Substitutions in a nanobody against 4-carboxymuconolactone decarboxylase

The target is 4-carboxymuconolactone decarboxylase from Pseudomonadota.

Target sequence: MNSEMFNKGLSKRRKVLGDEYVDKALATADEFGADLQKLITEYAWGEVWNKEALSDKERSMINLGMISALNRPHELELHIKGALNNGLTKEQIKDIFLQVTVYCGAPAGIDSMRIARKVFKELNI

Starting nanobody, numbered sequentially along the chain: EVQLVESGGGLVQAGGSLRLSCVASGIILNSLYMAWYRQPPGNERDWVATIFGSELAYADSVKGRFTVSRDNAKNTLYLQMNSLEPEDTATYYCWDGSNKIWGQGTLVTVSS

A model of the two together, with the target as the first chain:
Amino acid sequence: MNSEMFNKGLSKRRKVLGDEYVDKALATADEFGADLQKLITEYAWGEVWNKEALSDKERSMINLGMISALNRPHELELHIKGALNNGLTKEQIKDIFLQVTVYCGAPAGIDSMRIARKVFKELNI
Amino acid sequence: EVQLVESGGGLVQAGGSLRLSCVASGIILNSLYMAWYRQPPGNERDWVATIFGSELAYADSVKGRFTVSRDNAKNTLYLQMNSLEPEDTATYYCWDGSNKIWGQGTLVTVSS
Repeated sequence: MNSEMFNKGLSKRRKVLGDEYVDKALATADEFGADLQKLITEYAWGEVWNKEALSDKERSMINLGMISALNRPHELELHIKGALNNGLTKEQIKDIFLQVTVYCGAPAGIDSMRIARKVFKELNI
Repeated sequence: EVQLVESGGGLVQAGGSLRLSCVASGIILNSLYMAWYRQPPGNERDWVATIFGSELAYADSVKGRFTVSRDNAKNTLYLQMNSLEPEDTATYYCWDGSNKIWGQGTLVTVSS
């Protein structure tokens, strides 16, 4: 197998989302989930996140908007943590979800704010 | 009783090589996710290398110098460490992600 893209993706994924999350995601994969974890690691993280036109911080900002608008609360929680790890501030995260409120509807923004407050409480920030 | 036991650590001079072994007992070592971690003195445990199915991955600090492999017939996970540097000094741990078990660790000391 070609492990180069997997390695590149895993390194980026750990940098953005942190070792603890990545270890848990890979450890809970079984034969059913292993192909999905490989695909995510290689193509999302190895290919797209390693493109140079946007920084990791900018990619986190984009992801927060998209995931919030798509109403994916588990992924949103994860990417709020990743955004903080990438240097986004609570104020910036608030502003992103205010933009989601205006362009995607108040329920999306409200739910995203609730999830963000949960994450901030868990991290004691 | 399920155990992972690391061995092969020791004192080695910079530029040298060591091979660490992680032998499993009480289970068959065929987990989808196996990894090596290391804990430098006074520091947190750092990821070193991963086997995930047929995929291999390495931390940037060891890429090109370290190689992880598995011998299912011997129920053993290996870490080949070449071109060792003083910064590689740490206790090395084997981790079986599927069974969520850590080994006890083996100390590697790299002298300059």

All structures and effects described here are predictions from a model, and none has been checked by experiment.

The first step, L32D/G97A, scores far below the starting design, which remains the running best. Binder L32, in CDR1, rests against target A29, D30 and A34, while G97, in CDR3, only grazes target A27. The variant cannot be placed reliably on the target, so its contacts are unknown. An aspartate beside target D30 could be repelled, but the alanine may also contribute.

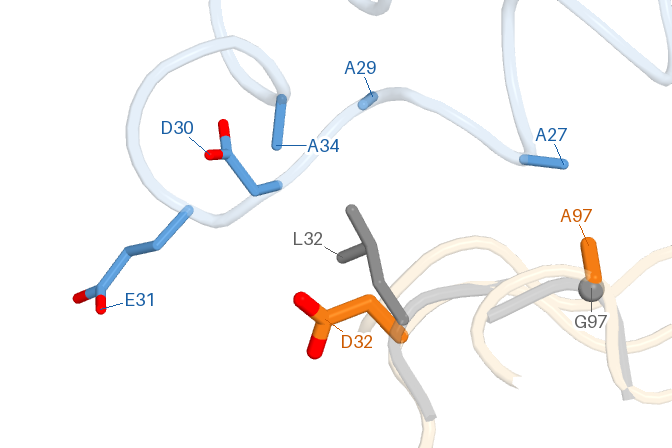
L32D/G97A is overlaid on the earlier pose near target A27, A29, D30 and A34, with old side chains gray, new ones orange and target residues blue. Each close-up shows one of several predicted models, with close polar atoms joined by dashes; a bond that most other predictions lack is treated as absent in the text.

F52L/E55L is predicted to diminish binding sharply and is dropped. In CDR2, binder F52 lies against target F6, L26, A29, A34 and Q37, and E55 forms a salt bridge with target K38. No dependable pose emerges for the variant. The leucines remove both an aromatic ring from a largely hydrophobic patch and a charge that complements K38, and either loss could matter.

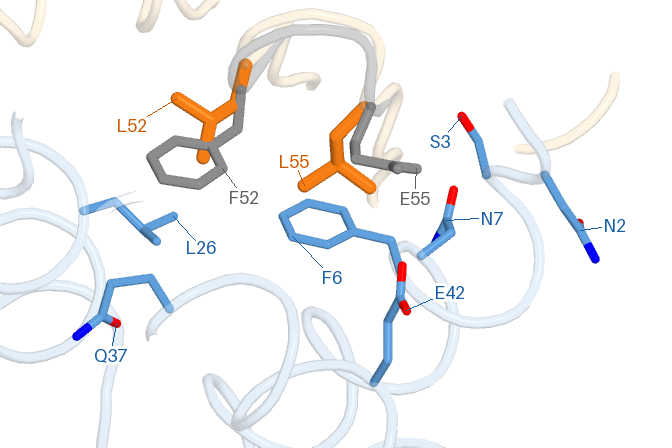
F52L/E55L is overlaid on the earlier pose beside target F6, L26, Q37 and E42.

With F52Y/L56D, the nanobody is expected to be a much weaker binder, and the starting design stays. Tyrosine keeps the ring at binder position 52 but brings a hydroxyl into mostly nonpolar surroundings. Aspartate adds charge where L56 brushes target S3, F6 and N7. The modelled pose is too uncertain to tell which is more disruptive.

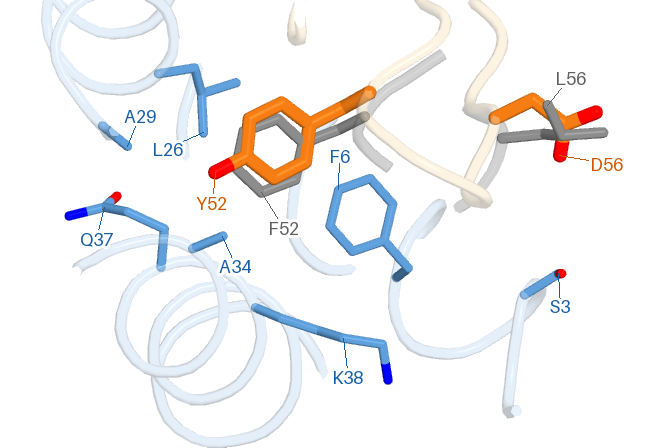
F52Y/L56D is shown with target S3, F6, L26, A34 and Q37.

Y33W/L56A also scores far below the running best and is discarded. Binder Y33, in CDR1, hydrogen-bonds to target R14 and D23 while lying against D23, L26 and A27. Tryptophan is bulkier and lacks the hydroxyl, so it probably cannot do both jobs. With no reliable pose, and L56 shortened at the same time, that remains an inference.

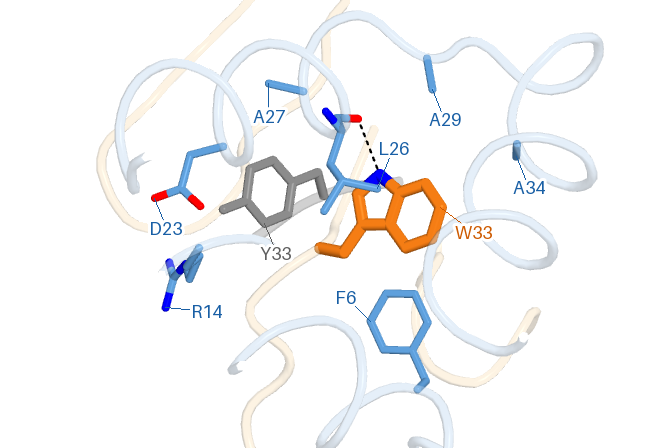
Y33W is shown among target R14, D23, L26 and A27.

L56K/S98T is predicted to diminish binding and is not kept. Both original binder residues are peripheral, with L56 skimming target S3, F6 and N7 and S98, in CDR3, skimming target A27. The variant has no trustworthy pose, and such light contacts do not explain the decline.

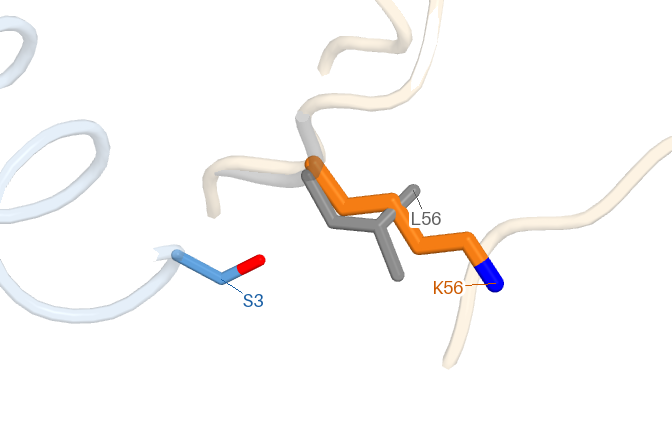
L56K is shown next to target S3.

I28T/G53R scores above the starting design and becomes the running best. Binder G53, in CDR2, has no stable contact, whereas R53 forms salt bridges with target E31 and D35 and rests on A34. Binder L32 meanwhile trades target A29 and A34 for E31. A long, positive side chain suits this acidic patch and is the likelier source of the gain, although T28 is not tested alone. Position 28 makes no lasting contact before or after.

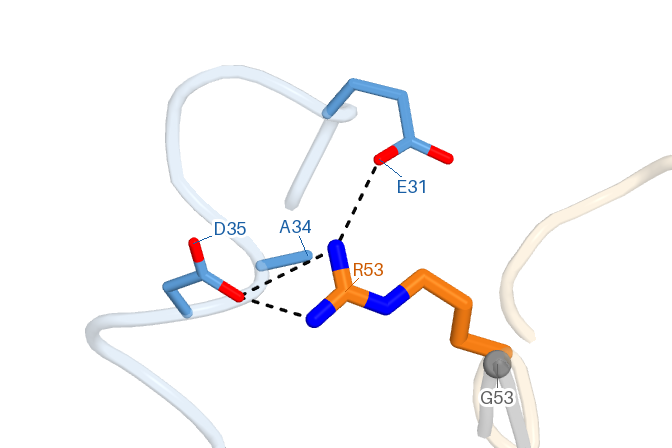
G53R is shown with target E31, A34 and D35.

L32I/A57Y is expected to give a much weaker binder, so the running best stands. Binder L32 now touches target D30 and E31, and A57, in CDR2, sits against target F6, N7 and L10. The variant yields no reliable pose. Swapping leucine for isoleucine is conservative, but a tyrosine may well be too large for the space that alanine occupies.

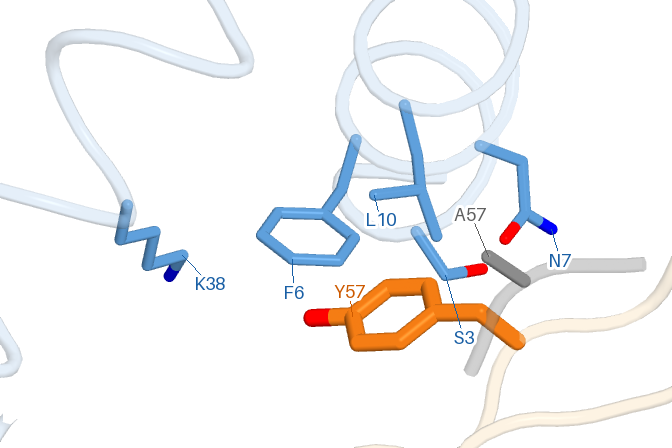
A57Y is shown against target F6, N7 and L10.

L32N/S98R scores about level with the running best and is not adopted. Binder N32 gives up the packing on target D30 and E31 and only brushes A29, while R98 grazes target A27 as serine did. Elsewhere, binder T50 gains a hydrogen bond to target R14, but R53 loses its salt bridge to target D35 and E55 its hydrogen bond to target S3. These shifts may offset one another, and leucine does not appear essential at position 32.

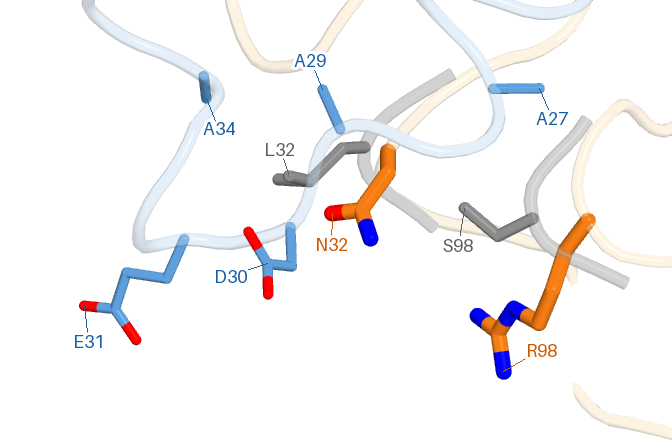
L32N/S98R is shown near target A27, A29, D30 and E31.

Y33R/G97Q is predicted to diminish binding greatly and is set aside. The model finds no convincing pose. Arginine at binder position 33 could in principle pair with target D23, but it removes the ring that covers target L26 and A27 and brings positive charge near target R14. Glutamine also replaces a flexible glycine close to target A27, so the cause is unresolved.

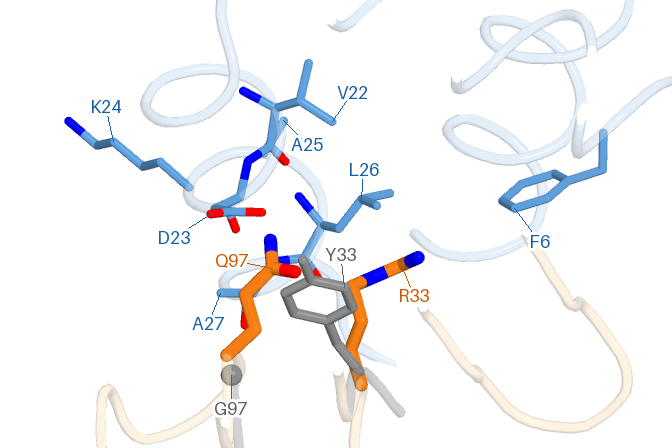
Y33R/G97Q is overlaid on the earlier pose near target D23, L26 and A27.

The pair E55R/G97Y scores far below the running best and is dropped, again without a dependable pose. Binder E55 hydrogen-bonds to target S3, touches F6 and pairs with K38, although target E42 carries a like charge nearby. Arginine might suit E42, but it would sacrifice the salt bridge and face the positive K38. The bulky tyrosine at binder position 97 is an equally possible cause.

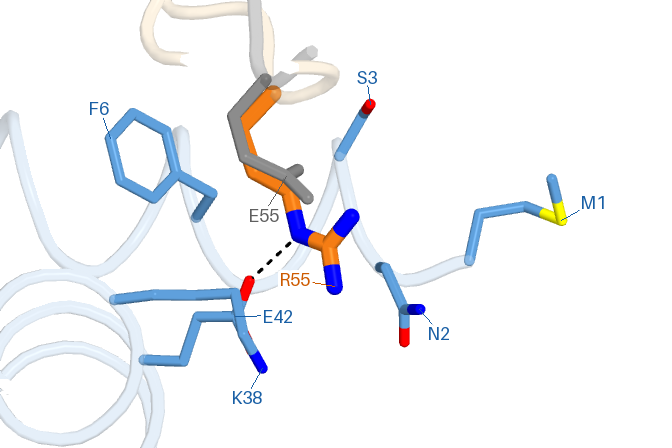
E55R is shown with target S3, F6, K38 and E42.

L32I/E55D is predicted to boost binding, and both substitutions enter the running best. Binder I32 contacts target A29, D30 and A34 in place of D30 and E31, setting its branched side chain against two alanines. The shorter D55 no longer packs against target K38 but keeps that salt bridge, the hydrogen bond to S3 and the contact with F6, and it remains near E42. Either substitution could supply the gain. Since isoleucine is accepted here, A57Y looks the likelier problem in the earlier L32I/A57Y step.

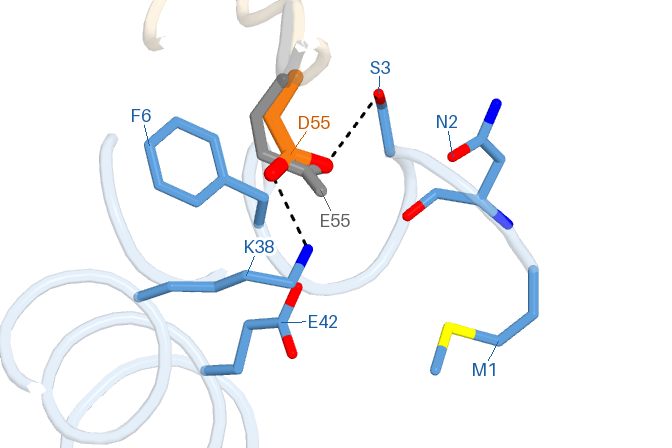
E55D is shown among target S3, F6, K38 and E42.

I32Y/L56H is expected to leave binding essentially unchanged and is not carried forward. Binder Y32 keeps target D30 and A34 and exchanges A29 for E31. H56 retains the hydrogen bond that L56 now makes to target S3, which runs through the backbone and so needs no particular side chain. Binder T50 gains a hydrogen bond to target R14, while R53 loses its bridge to target E31. Position 32 seems to have room for a ring.

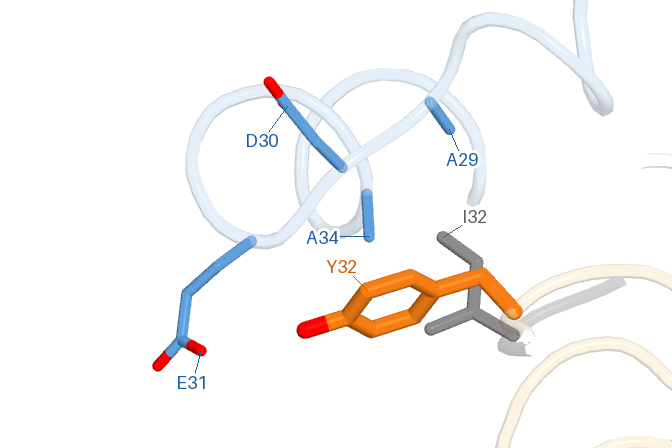
I32Y is shown beside target A29, D30, E31 and A34.

F52Y/L56I scores below the running best and is discarded. Binder Y52 still contacts target F6, L26 and A34 but loses A29 and Q37, and binder I32 also slips off target A29. I56 preserves the backbone bond to target S3. The lost packing suggests that the hydroxyl fits poorly, consistent with the earlier F52Y step, though neither tests it alone.

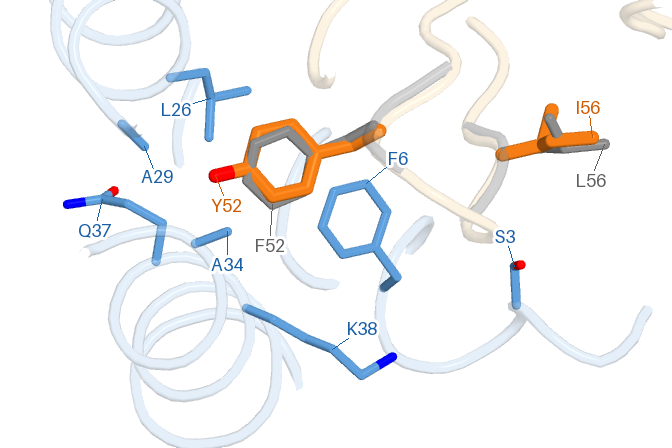
F52Y/L56I is shown with target S3, F6, L26, A29, A34 and Q37.

I32N/Y33M is expected to make a weaker binder and is not kept. Binder M33 still covers target L26 and A27, but it loses the hydrogen bonds to R14 and D23 and the packing on D23. N32 has no persistent contact. Binder T50 picks up a hydrogen bond to target R14, and R53 lets go of target E31. Asparagine was tolerated at position 32 earlier, so the missing tyrosine is the more probable cause.

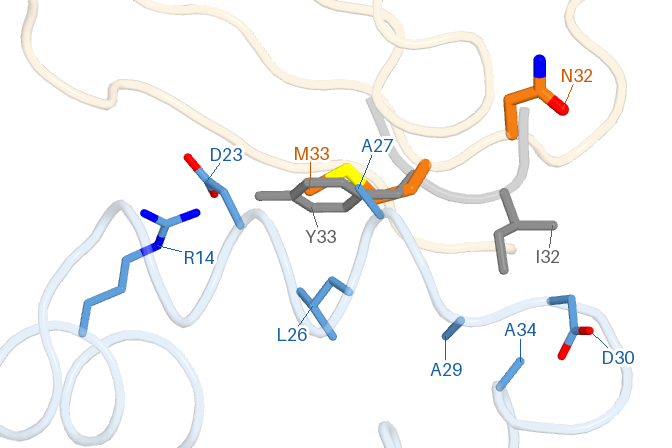
I32N/Y33M is shown near target R14, D23, L26, A27 and D30.

M34V/L56T scores above the running best and replaces it. Binder position 34, in CDR1, has no stable target contact as either residue, and T56 makes the same backbone bond to target S3 as leucine. The only other change is that binder I32 loses target A29, so the contacts do not account for the improvement.

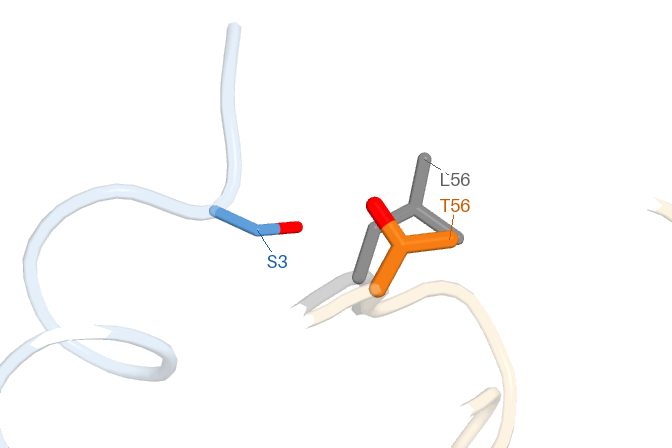
L56T is shown beside target S3.

L29S/S98K is predicted to boost binding and is carried into the running best. Neither binder position holds a lasting target contact before or after, but binder I32 regains target A29. An indirect effect on the shape of CDR1 or CDR3 is possible, though the contacts offer little explanation.

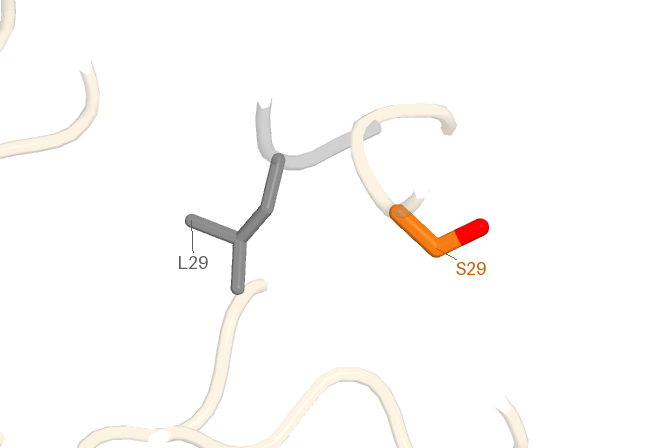
L29S is shown with no target residue close enough to be drawn.

R53Y/D55E scores far below the running best and is dropped. Binder Y53 still rests on target A34 but cannot form the salt bridges to E31 and D35. E55 keeps the contacts of aspartate and adds packing on target K38, while binder T56 loses its backbone bond to target S3. Glutamate served at position 55 in earlier running bests, so losing the arginine probably explains much of the drop.

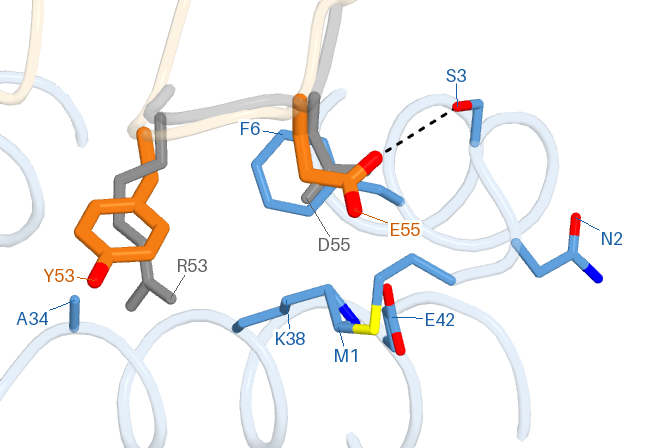
R53Y/D55E is shown with target S3, F6, A34, K38 and E42.

With F52V/K100H, the nanobody is expected to be a much weaker binder, and the running best is retained. Binder F52 spans target F6, L26, A34 and Q37, whereas valine reaches only F6. Binder Y37 and T50 also lose their hydrogen bonds to target R14. In CDR3, position 100 merely shifts from grazing target T28 to grazing A27, so the underfilled patch at position 52 is the likelier cause.

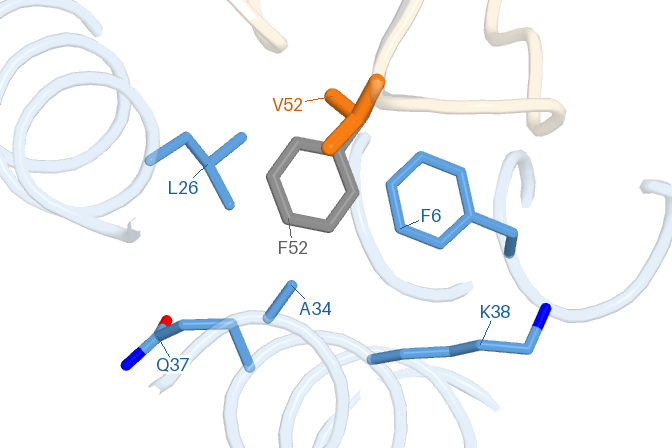
F52V is shown with target F6, L26, A34 and Q37.

The best design overall carries I28T/L29S/L32I/M34V/G53R/E55D/L56T/S98K. It scores far above the starting design, and its interface is predicted with confidence.

Final sequence: EVQLVESGGGLVQAGGSLRLSCVASGITSNSIYVAWYRQPPGNERDWVATIFRSDTAYADSVKGRFTVSRDNAKNTLYLQMNSLEPEDTATYYCWDGKNKIWGQGTLVTVSS

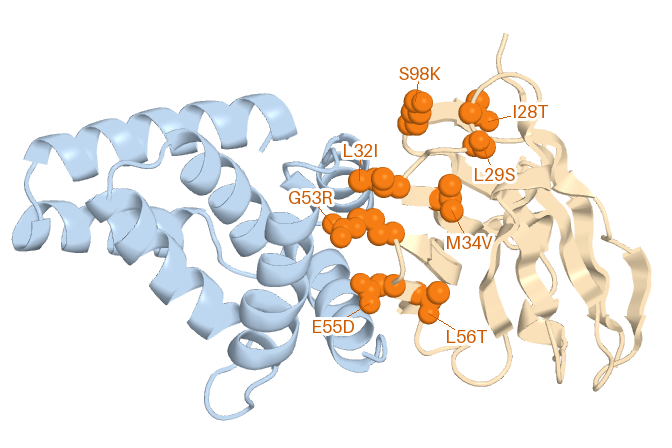
The whole final complex is shown with the target pale blue, the binder pale orange and the side chains that differ from the start as orange spheres.

Against this target, the predictions favor two aromatic anchors on the binder. F52 covers target F6, L26, A34 and Q37, and Y33 combines packing on target L26 and A27 with hydrogen bonds to R14 and D23. Every variant that replaces either one scores lower, although each includes a second substitution. Around them, binder Y37, W47, T50 and W95 engage target L10, R14, D23 and A27, and the backbone of binder Y58 bonds to target N7. None of these supporting residues is varied.

The predictions also favor complementary charges, with arginine at binder position 53 for target E31 and D35, and an acid at position 55 for target K38. Position 57 appears to need a small side chain against target F6, N7 and L10. Position 32 is more permissive, with isoleucine against target A29 and D30 in the best design. Position 56 bonds through its backbone and carries threonine there.

The substitutions to avoid, on this paired evidence, are those that shrink or hydroxylate binder F52, replace Y33, remove the charge at 53 or 55, or add bulk at 57. Charged residues at 56, aspartate at 32 and replacements of G97 also appear only in lower-scoring variants, though their own share of the predicted loss is uncertain.